# Editing a nanobody against a bacterial dioxygenase

The target is a Halomonadaceae protein containing an extradiol ring-cleavage dioxygenase class III subunit B domain. The nanobody's site on it consists mostly of loops, with a mix of aromatic, nonpolar and charged side chains.

Target sequence: MLHSLFISHGSPSLVLSDHPARDFLVALGKRLPRPKGALVISAHFETPNLTLGSAAHPETLHDFYGFPEALYRMHYPAPGMPDTARDLAQALQENGIDAALDPSRPLDHGVWSPLSLLWPDAKVPLLPVSVPIALDTDQQLKIAARLGEYAERENLWLVGSGAATHNLGDRKTEFAEPDAWAREFHAWARDTAEAGDLKAIANWQRLAPHARYAHPTPEHFLPLLMSMGAMRGQPMQALHESFSFGNLSMLVLASASLASSWKQAA

Starting nanobody: QVQLVESGGGMVQPGGSLRLSCAASGFTFKNIKMSWVRRAPGKGPEWVSTINRNGSYANYADSVKGRFTISRDNAKNTLYLQMNSLKPEDTALYYCAAKGPDGGPEHWGQGTQVTVSS

A model of the two together, with the target as the first chain:
């Protein structure tokens, strides 16, 4: 059974805030077992075609500006998984999927910000996986299914890091209530993931309410789509629902395996 | 302080070419995704193009695809927009933009005017 999370990573400043999503991620990391390693699909790792980070000791990337100095001093020295990245690329090739290796890929904030809350000691090895932004949704789902099969076979977790809603042009104060469009898209994404509805997710740009407004560009939604593809139609469960800056969904979804572990540890 | 200074605008005839530049300072340019946005007279802002931090991938609005090329020189902290086969509807004030990640501030320059007219 695949162990998988989709995490809305929020603002880089989440680690410094007292927002409920921060406290939830800290609690989640304390209650869940620890994986031997994780594939991490980050919205901020955009490539035309699939690319795997293969650095042995990836650097921490501060891919933002205008934030408190404390964030620029944060370092997340998690080990990479270069041998696993090469093995995964070969397994994908055997299924007709070309994957590039990037031996210098750093950990962007979509990786280290949420994972610093989940695994603060930085001991879980990480394999960054790109969102293949130039491919269509059927190709993205095909890739995700193979990633999920590999992760399950190798006893690795698969973590998608993005956002269920992402329109920074309609940002409010940190604790403002969400607008109807954000609530409606969030609910659609949650319900679709909870149903395991791959047909609906493959057509999200046409089917989801407010899709173009909620995602003027698609990269932050793709980690959710790919997390569902990796689950291959198995339902996910929402473990946390909130909004940050009004309209930024902080949805966290988990595989049934991890949802059971979360509930039992409560 | 973040500064974005656009240049290279001007008047050009239909079918002509221009190259816009944007000098960036006050942040680590090579770590940040950059965009061009334009504002035609009487209209709201229209996204033109975005380029990732190392320049390996770019995306374009349908209206400019095939005619415009975004590029960056991270050693010079400079963003570029090569505009070919210009049309009167490309007339606009063109802005260089540094988009903050989720919830962060975003910055635009003051813009450079492009006028495509006989």
């Amino acid at each position: 059974m695949l162990h998988s999370l989709f995490i809305s990573h929020g603002s880089p400043s989440l680690v410094l805030s007292d927002h409920p999503a921060r406290d939830f991620l800290v609690a989640l990391g304390k209650r869940l077992p620890r994986p031997k390693g994780a594939l991490v699909i980050s919205a901020h790792f955009e490539t035309p075609n699939l690319t795997l980070g293969s650095a042995a000791h990836p650097e921490t990337l501060h891919d933002f500006y205008g934030f408190p100095e404390a964030l620029y001093r944060m370092h997340y020295p998690a080990p990479g998984m270069p041998d696993t990245a090469r093995d995964l690329a070969q397994a994908l090739q055997e299924n007709g999927i070309d994957a590039a290796l990037d031996p210098s890929r750093p950990l962007d904030h979509g990786v280290w910000s949420p994972l610093s809350l989940l695994w603060p000691d930085a001991k879980v090895p990480l394999l960054p996986v790109s969102v293949p932004i130039a491919l269509d949704t059927d190709q993205q789902l095909k890739i995700a299914a193979r990633l999920g099969e590999y992760a399950e076979r190798e006893n690795l977790w698969l973590v998608g890091s993005g956002a269920a809603t992402h329109n920074l042009g309609d940002r409010k104060t940190e604790f403002a209530e969400p607008d109807a469009w954000a609530r409606e898209f969030h609910a659609w994404a949650r319900d679709t993931a909870e149903a395991g509805d791959l047909k609906a997710i493959a057509n999200w740009q046409r089917l989801a309410p407010h899709a173009r407004y909620a995602h003027p560009t698609p990269e932050h939604f793709l980690p959710l789509l790919m997390s569902m593809g990796a689950m291959r139609g198995q339902p996910m469960q929402a473990l946390h629902e909130s909004f940050s800056f009004g309209n930024l969904s902080m949805l966290v979804l988990a595989s049934a395996s991890l949802a059971s572990s979360w509930k039992q540890a409560a | 302080q973040v500064q974005l200074v656009e240049s290279g605008g001007g008047m050009v005839q239909p079918g002509g070419s221009l190259r816009l530049s944007c000098a960036a300072s006050g942040f680590t340019f090579k770590n940040i995704k950059m965009s061009w946005v334009r504002r035609a007279p009487g209209k709201g802002p229209e996204w033109v193009s975005t380029i990732n931090r190392n320049g390996s991938y770019a995306n374009y609005a349908d209206s400019v695809k095939g005619r415009f090329t975004i590029s960056r020189d991270n050693a010079k902290n400079t963003l570029y927009l090569q505009m070919n086969s210009l049309k009167p509807e490309d007339t606009a004030l063109y802005y260089c933009a540094a988009k903050g990640p989720d919830g962060g501030p975003e910055h635009w320059g003051q813009g450079t005017q492009v006028t495509v007219s006989s």

Every structure and binding effect described here is computed rather than measured. Numbering runs sequentially along each chain, not by an antibody scheme.

In the starting model, binder V2, F27, I32, A98 and H107 gather around target Y65, while binder K33 forms a salt bridge with target E46.

## 1. What does I32N+Y57L do?

This mutant scores below the starting design. Binder I32, in CDR1, originally rests against target D63, F64 and Y65, and binder Y57, in CDR2, against target P48 and I133. A polar asparagine may suit that aromatic patch poorly, but the mutant cannot be placed reliably, and either edit could be responsible.

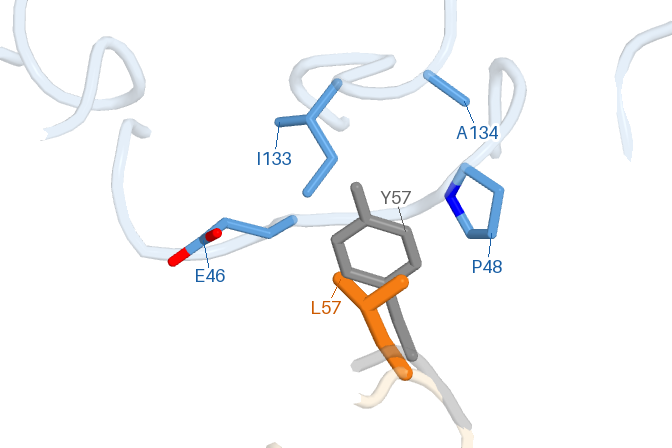
Binder Y57L near target E46, P48, I133 and A134, with the old side chain gray, the new one orange and target residues blue. These views use one predicted model apiece and draw its polar contacts as dashes; the text counts only contacts that most of the models share.

## 2. How does R53V fare alone?

Computed binding goes down from the start. Binder R53, in CDR2, lies against target L61 and P106, close to the like charge of target R105. Valine removes that repulsion but may be too short to reach the nonpolar pair, though the mutant's placement is too uncertain to tell.

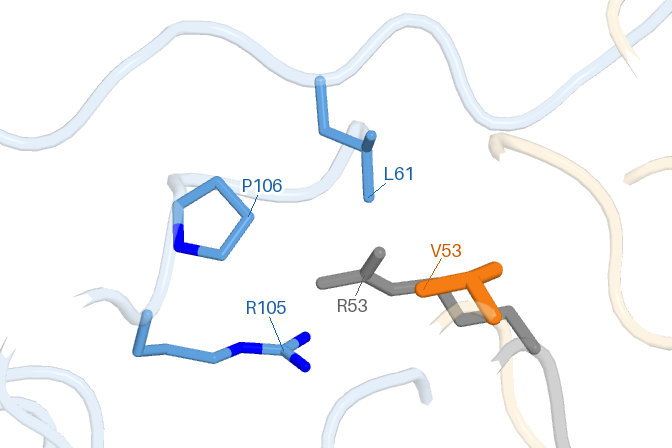
Binder R53V beside target L61, R105 and P106.

## 3. What comes of R53Y+Y57L+P101H?

It scores about level with the starting design, which stays. Binder Y53 keeps the contacts with target L61 and P106 without a positive charge, and binder L57 meets target E46 and P48. In CDR3, H101 trades target F64 and F67 for a hydrogen bond to target H109, while binder D102 loses its bonds to target H9 and H220. Gains and losses may cancel.

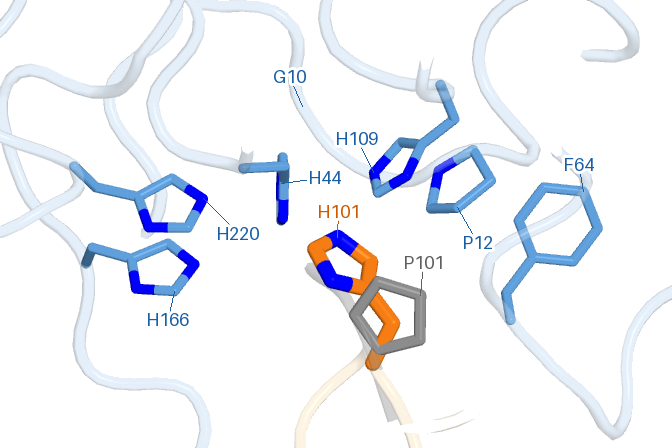
Binder P101H among target P12, F64, H109 and their neighbors.

## 4. Where does I32V+R53K+G104E lead?

The combination is expected to reduce affinity sharply relative to the start. It trims binder I32 beside target Y65, keeps a positive charge near target R105, and replaces a CDR3 glycine that grazes target F67 and R171. No dependable complex emerges to show which change matters.

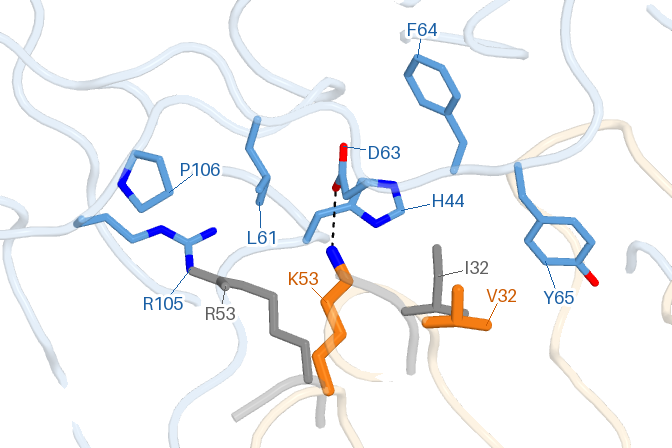
Binder R53K and I32V near target L61, D63, F64, Y65, R105 and P106.

## 5. What is the effect of H107D?

Computed binding goes up, making this the best design so far. Like histidine, the CDR3 aspartate touches and hydrogen-bonds to target Y65. Nearby, binder P105 now leans on that tyrosine, and the backbone of binder G104 bonds to target R171. The smaller side chain may let the loop settle more closely.

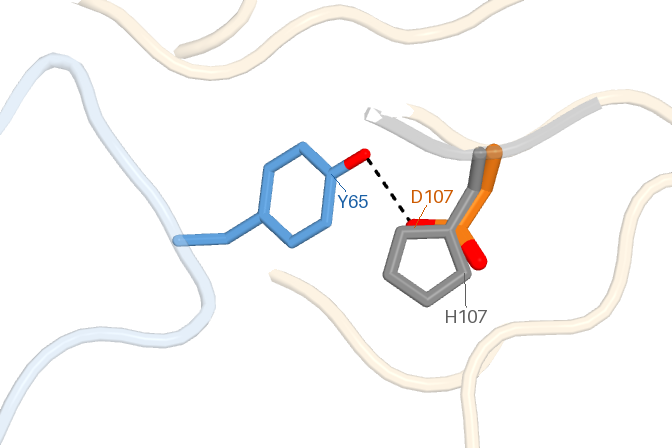
Binder H107D beside target Y65.

## 6. What happens with R53L+A98F+P105I?

The mutant scores far below the H107D design. Before the edits, binder A98 sits against target Y65, P105 against target Y65 and G66, and R53 against target L61 and P106. Phenylalanine could crowd the tyrosine, and losing proline could loosen CDR3, but without a trustworthy structure these remain guesses.

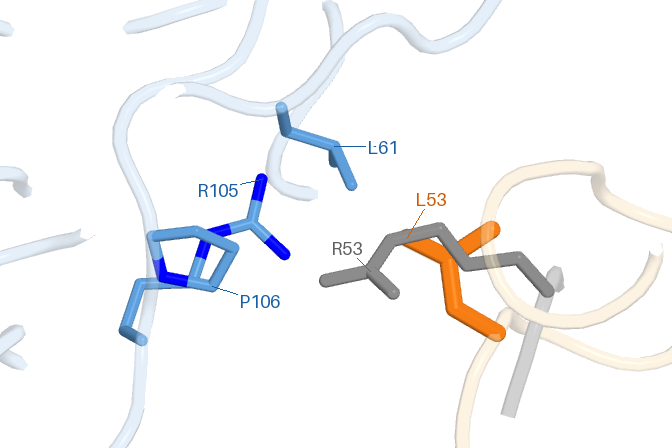
Binder R53L near target L61, R105 and P106.

## 7. How does N52R+K99F compare?

Computed binding goes down steeply from the best design so far. Binder N52 only brushes target E46, as binder K99 does target Y65. Bulkier replacements might not fit, although those faint contacts explain little and the mutant's position is unresolved.

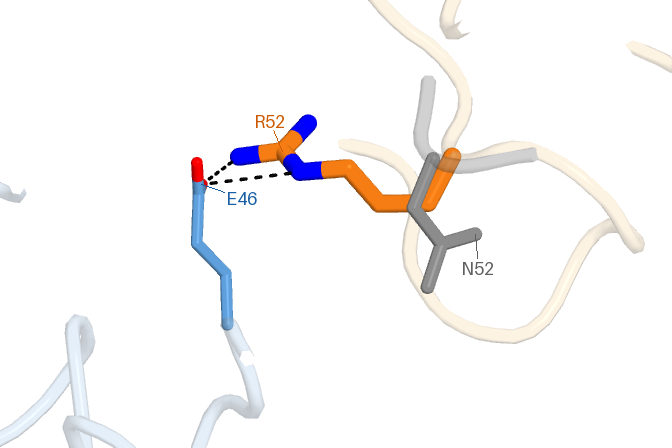
Binder N52R beside target E46.

## 8. What does P105R change?

Predicted affinity is essentially unchanged, so the edit is not kept. The binder's new arginine still lies against target Y65 but gives up proline's contact with target G66. Its charge finds no partner in this arrangement.

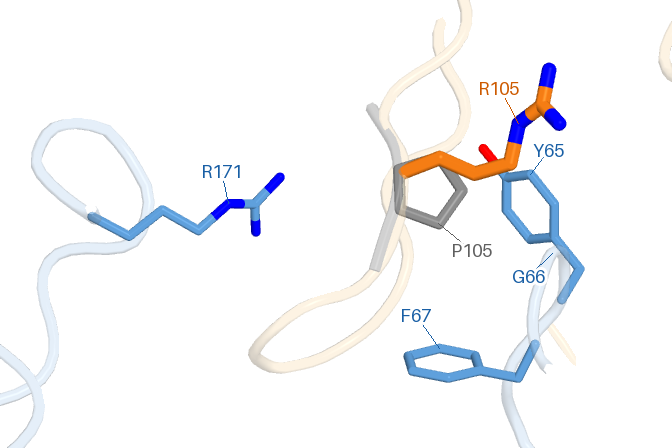
Binder P105R near target Y65, G66, F67 and R171.

## 9. What follows from R53Y+P101S?

The pair is expected to enhance affinity, and joins H107D in the best design so far. Binder Y53 covers target L61 and P106, plausibly sparing the repulsion from target R105. The small binder S101 keeps only target F64 among proline's partners, while binder G100 gains a backbone hydrogen bond with target Y65 and binder D102 bonds to target H44. Neither edit is tested alone, so the credit cannot be divided.

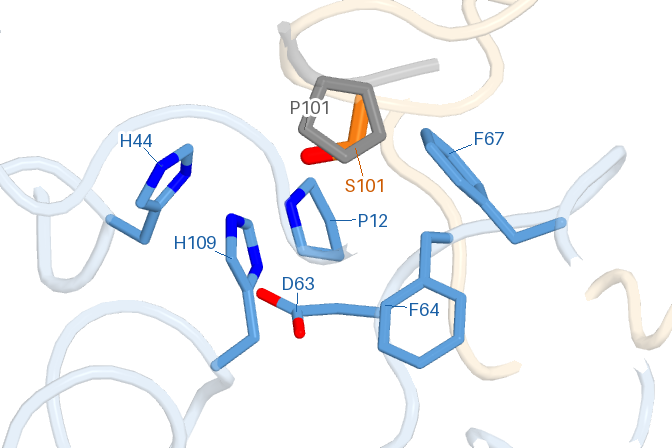
Binder P101S among target P12, H44, D63, F64, F67 and H109.

## 10. How does Y53G+K99L turn out?

It scores below the best design so far. Glycine leaves binder position 53 without a side chain to cover target L61 and P106, and binder L99 makes no lasting contact. The backbone bond from binder G100 to target Y65 also disappears. A new salt bridge between binder K33 and target E219 apparently does not compensate.

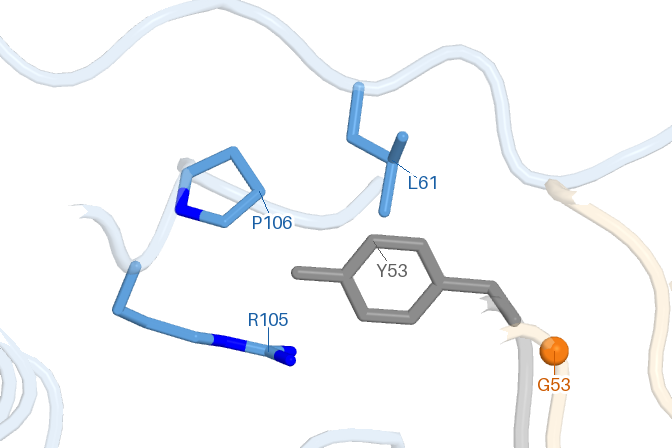
Binder Y53G near target L61, R105 and P106.

## 11. What about Y53A+A98V+D107P?

Computed binding falls far below that of the best design so far. Alanine removes the binder's ring from target L61 and P106, valine adds bulk beside target Y65, and proline cannot reproduce aspartate's hydrogen bond to that tyrosine. Any of these could hurt, and the modelled complex is too uncertain to separate them.

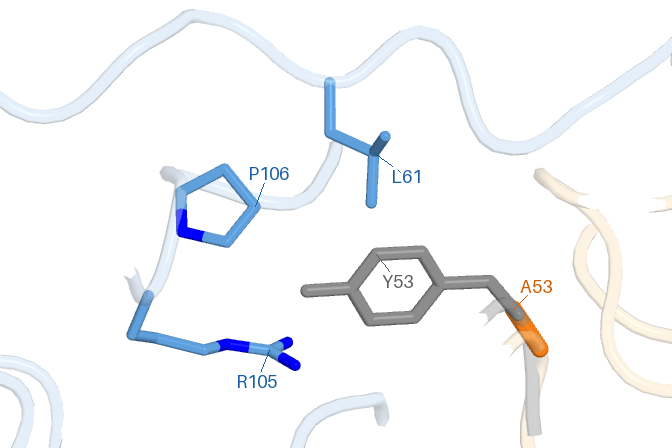
Binder Y53A beside target L61, R105 and P106.

## 12. What does N52D+G103H+P105R bring?

This mutant scores far above the best design so far, and all three edits are carried forward. The nanobody shifts on the target. Binder D52 forms a salt bridge with target R105, where asparagine had no stable partner. Binder R105 leaves target Y65 and G66, which proline touched, to hydrogen-bond with the backbone of target G169. Binder H103 merely skims target R171, losing glycine's backbone bond, while binder K33 gains a bond to the backbone of target H44.

Since P105R alone made no difference earlier, any benefit from it probably depends on the other changes or the shifted geometry.

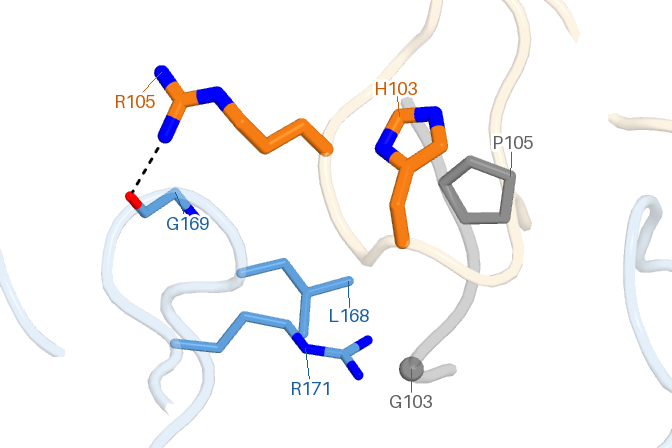
Binder P105R and G103H near target L168, G169 and R171, with the old binder overlaid on the new pose.

## 13. Where does F27I+Y53W+Y57Q land?

These edits are expected to reduce affinity relative to the best design so far. Binder I27 still touches target Y65, and binder W53 still covers target L61 and P106. Binder Q57 keeps target T47 but loses tyrosine's contact with target F45 and its hydrogen bond to target D102. The salt bridge from binder D52 also breaks. Those losses may explain the drop, without singling out one edit.

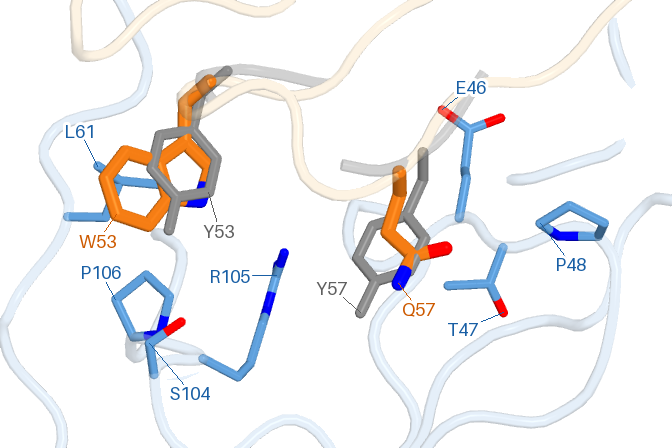
Binder Y57Q and Y53W near target T47, P48, L61, R105 and P106.

## 14. What results from A58T+R105P?

Computed binding goes down against the best design so far. Binder position 58 hardly reaches target P48 with either side chain. The restored proline returns to target Y65 and G66, giving up the bond to target G169, and binder D102 loses its backbone bond with target Y65. This suggests the arginine is useful here, though A58T may also contribute.

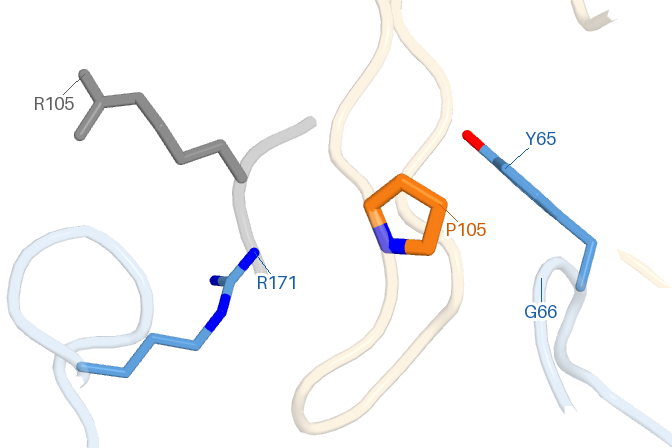
Binder R105P near target Y65, G66 and R171, with the old binder overlaid on the new pose.

## What this target wants from a binder

The best design overall is mutant 12, carrying N52D+R53Y+P101S+G103H+P105R+H107D. It scores far above the start, and its interface is predicted with confidence.

Final sequence: QVQLVESGGGMVQPGGSLRLSCAASGFTFKNIKMSWVRRAPGKGPEWVSTIDYNGSYANYADSVKGRFTISRDNAKNTLYLQMNSLKPEDTALYYCAAKGSDHGREDWGQGTQVTVSS

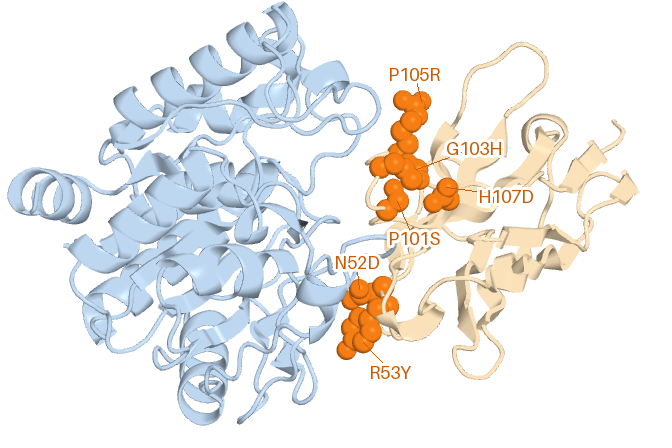
The whole final complex, with the target pale blue, the binder pale orange and side chains that differ from the start as orange spheres.

The predictions favor a snug enclosure for target Y65: nonpolar binder V2, F27 and I32, a small A98, a hydrogen-bonding aspartate at 107, and backbone bonds from CDR3. Around it, they favor complementary charges, with binder K33 facing target E46 and binder D52 facing target R105. Tyrosines appear to suit binder position 53, over target L61 and P106, and position 57, beside target F45 and T47. In the shifted arrangement, a long hydrogen-bond donor at binder position 105 reaches target G169.

The models argue against short side chains at binder position 53, added bulk at 98, and replacing I32, Y57 or K99. Most of those warnings come from combined edits, so they are less certain than the lessons of R53V and H107D, each tested alone.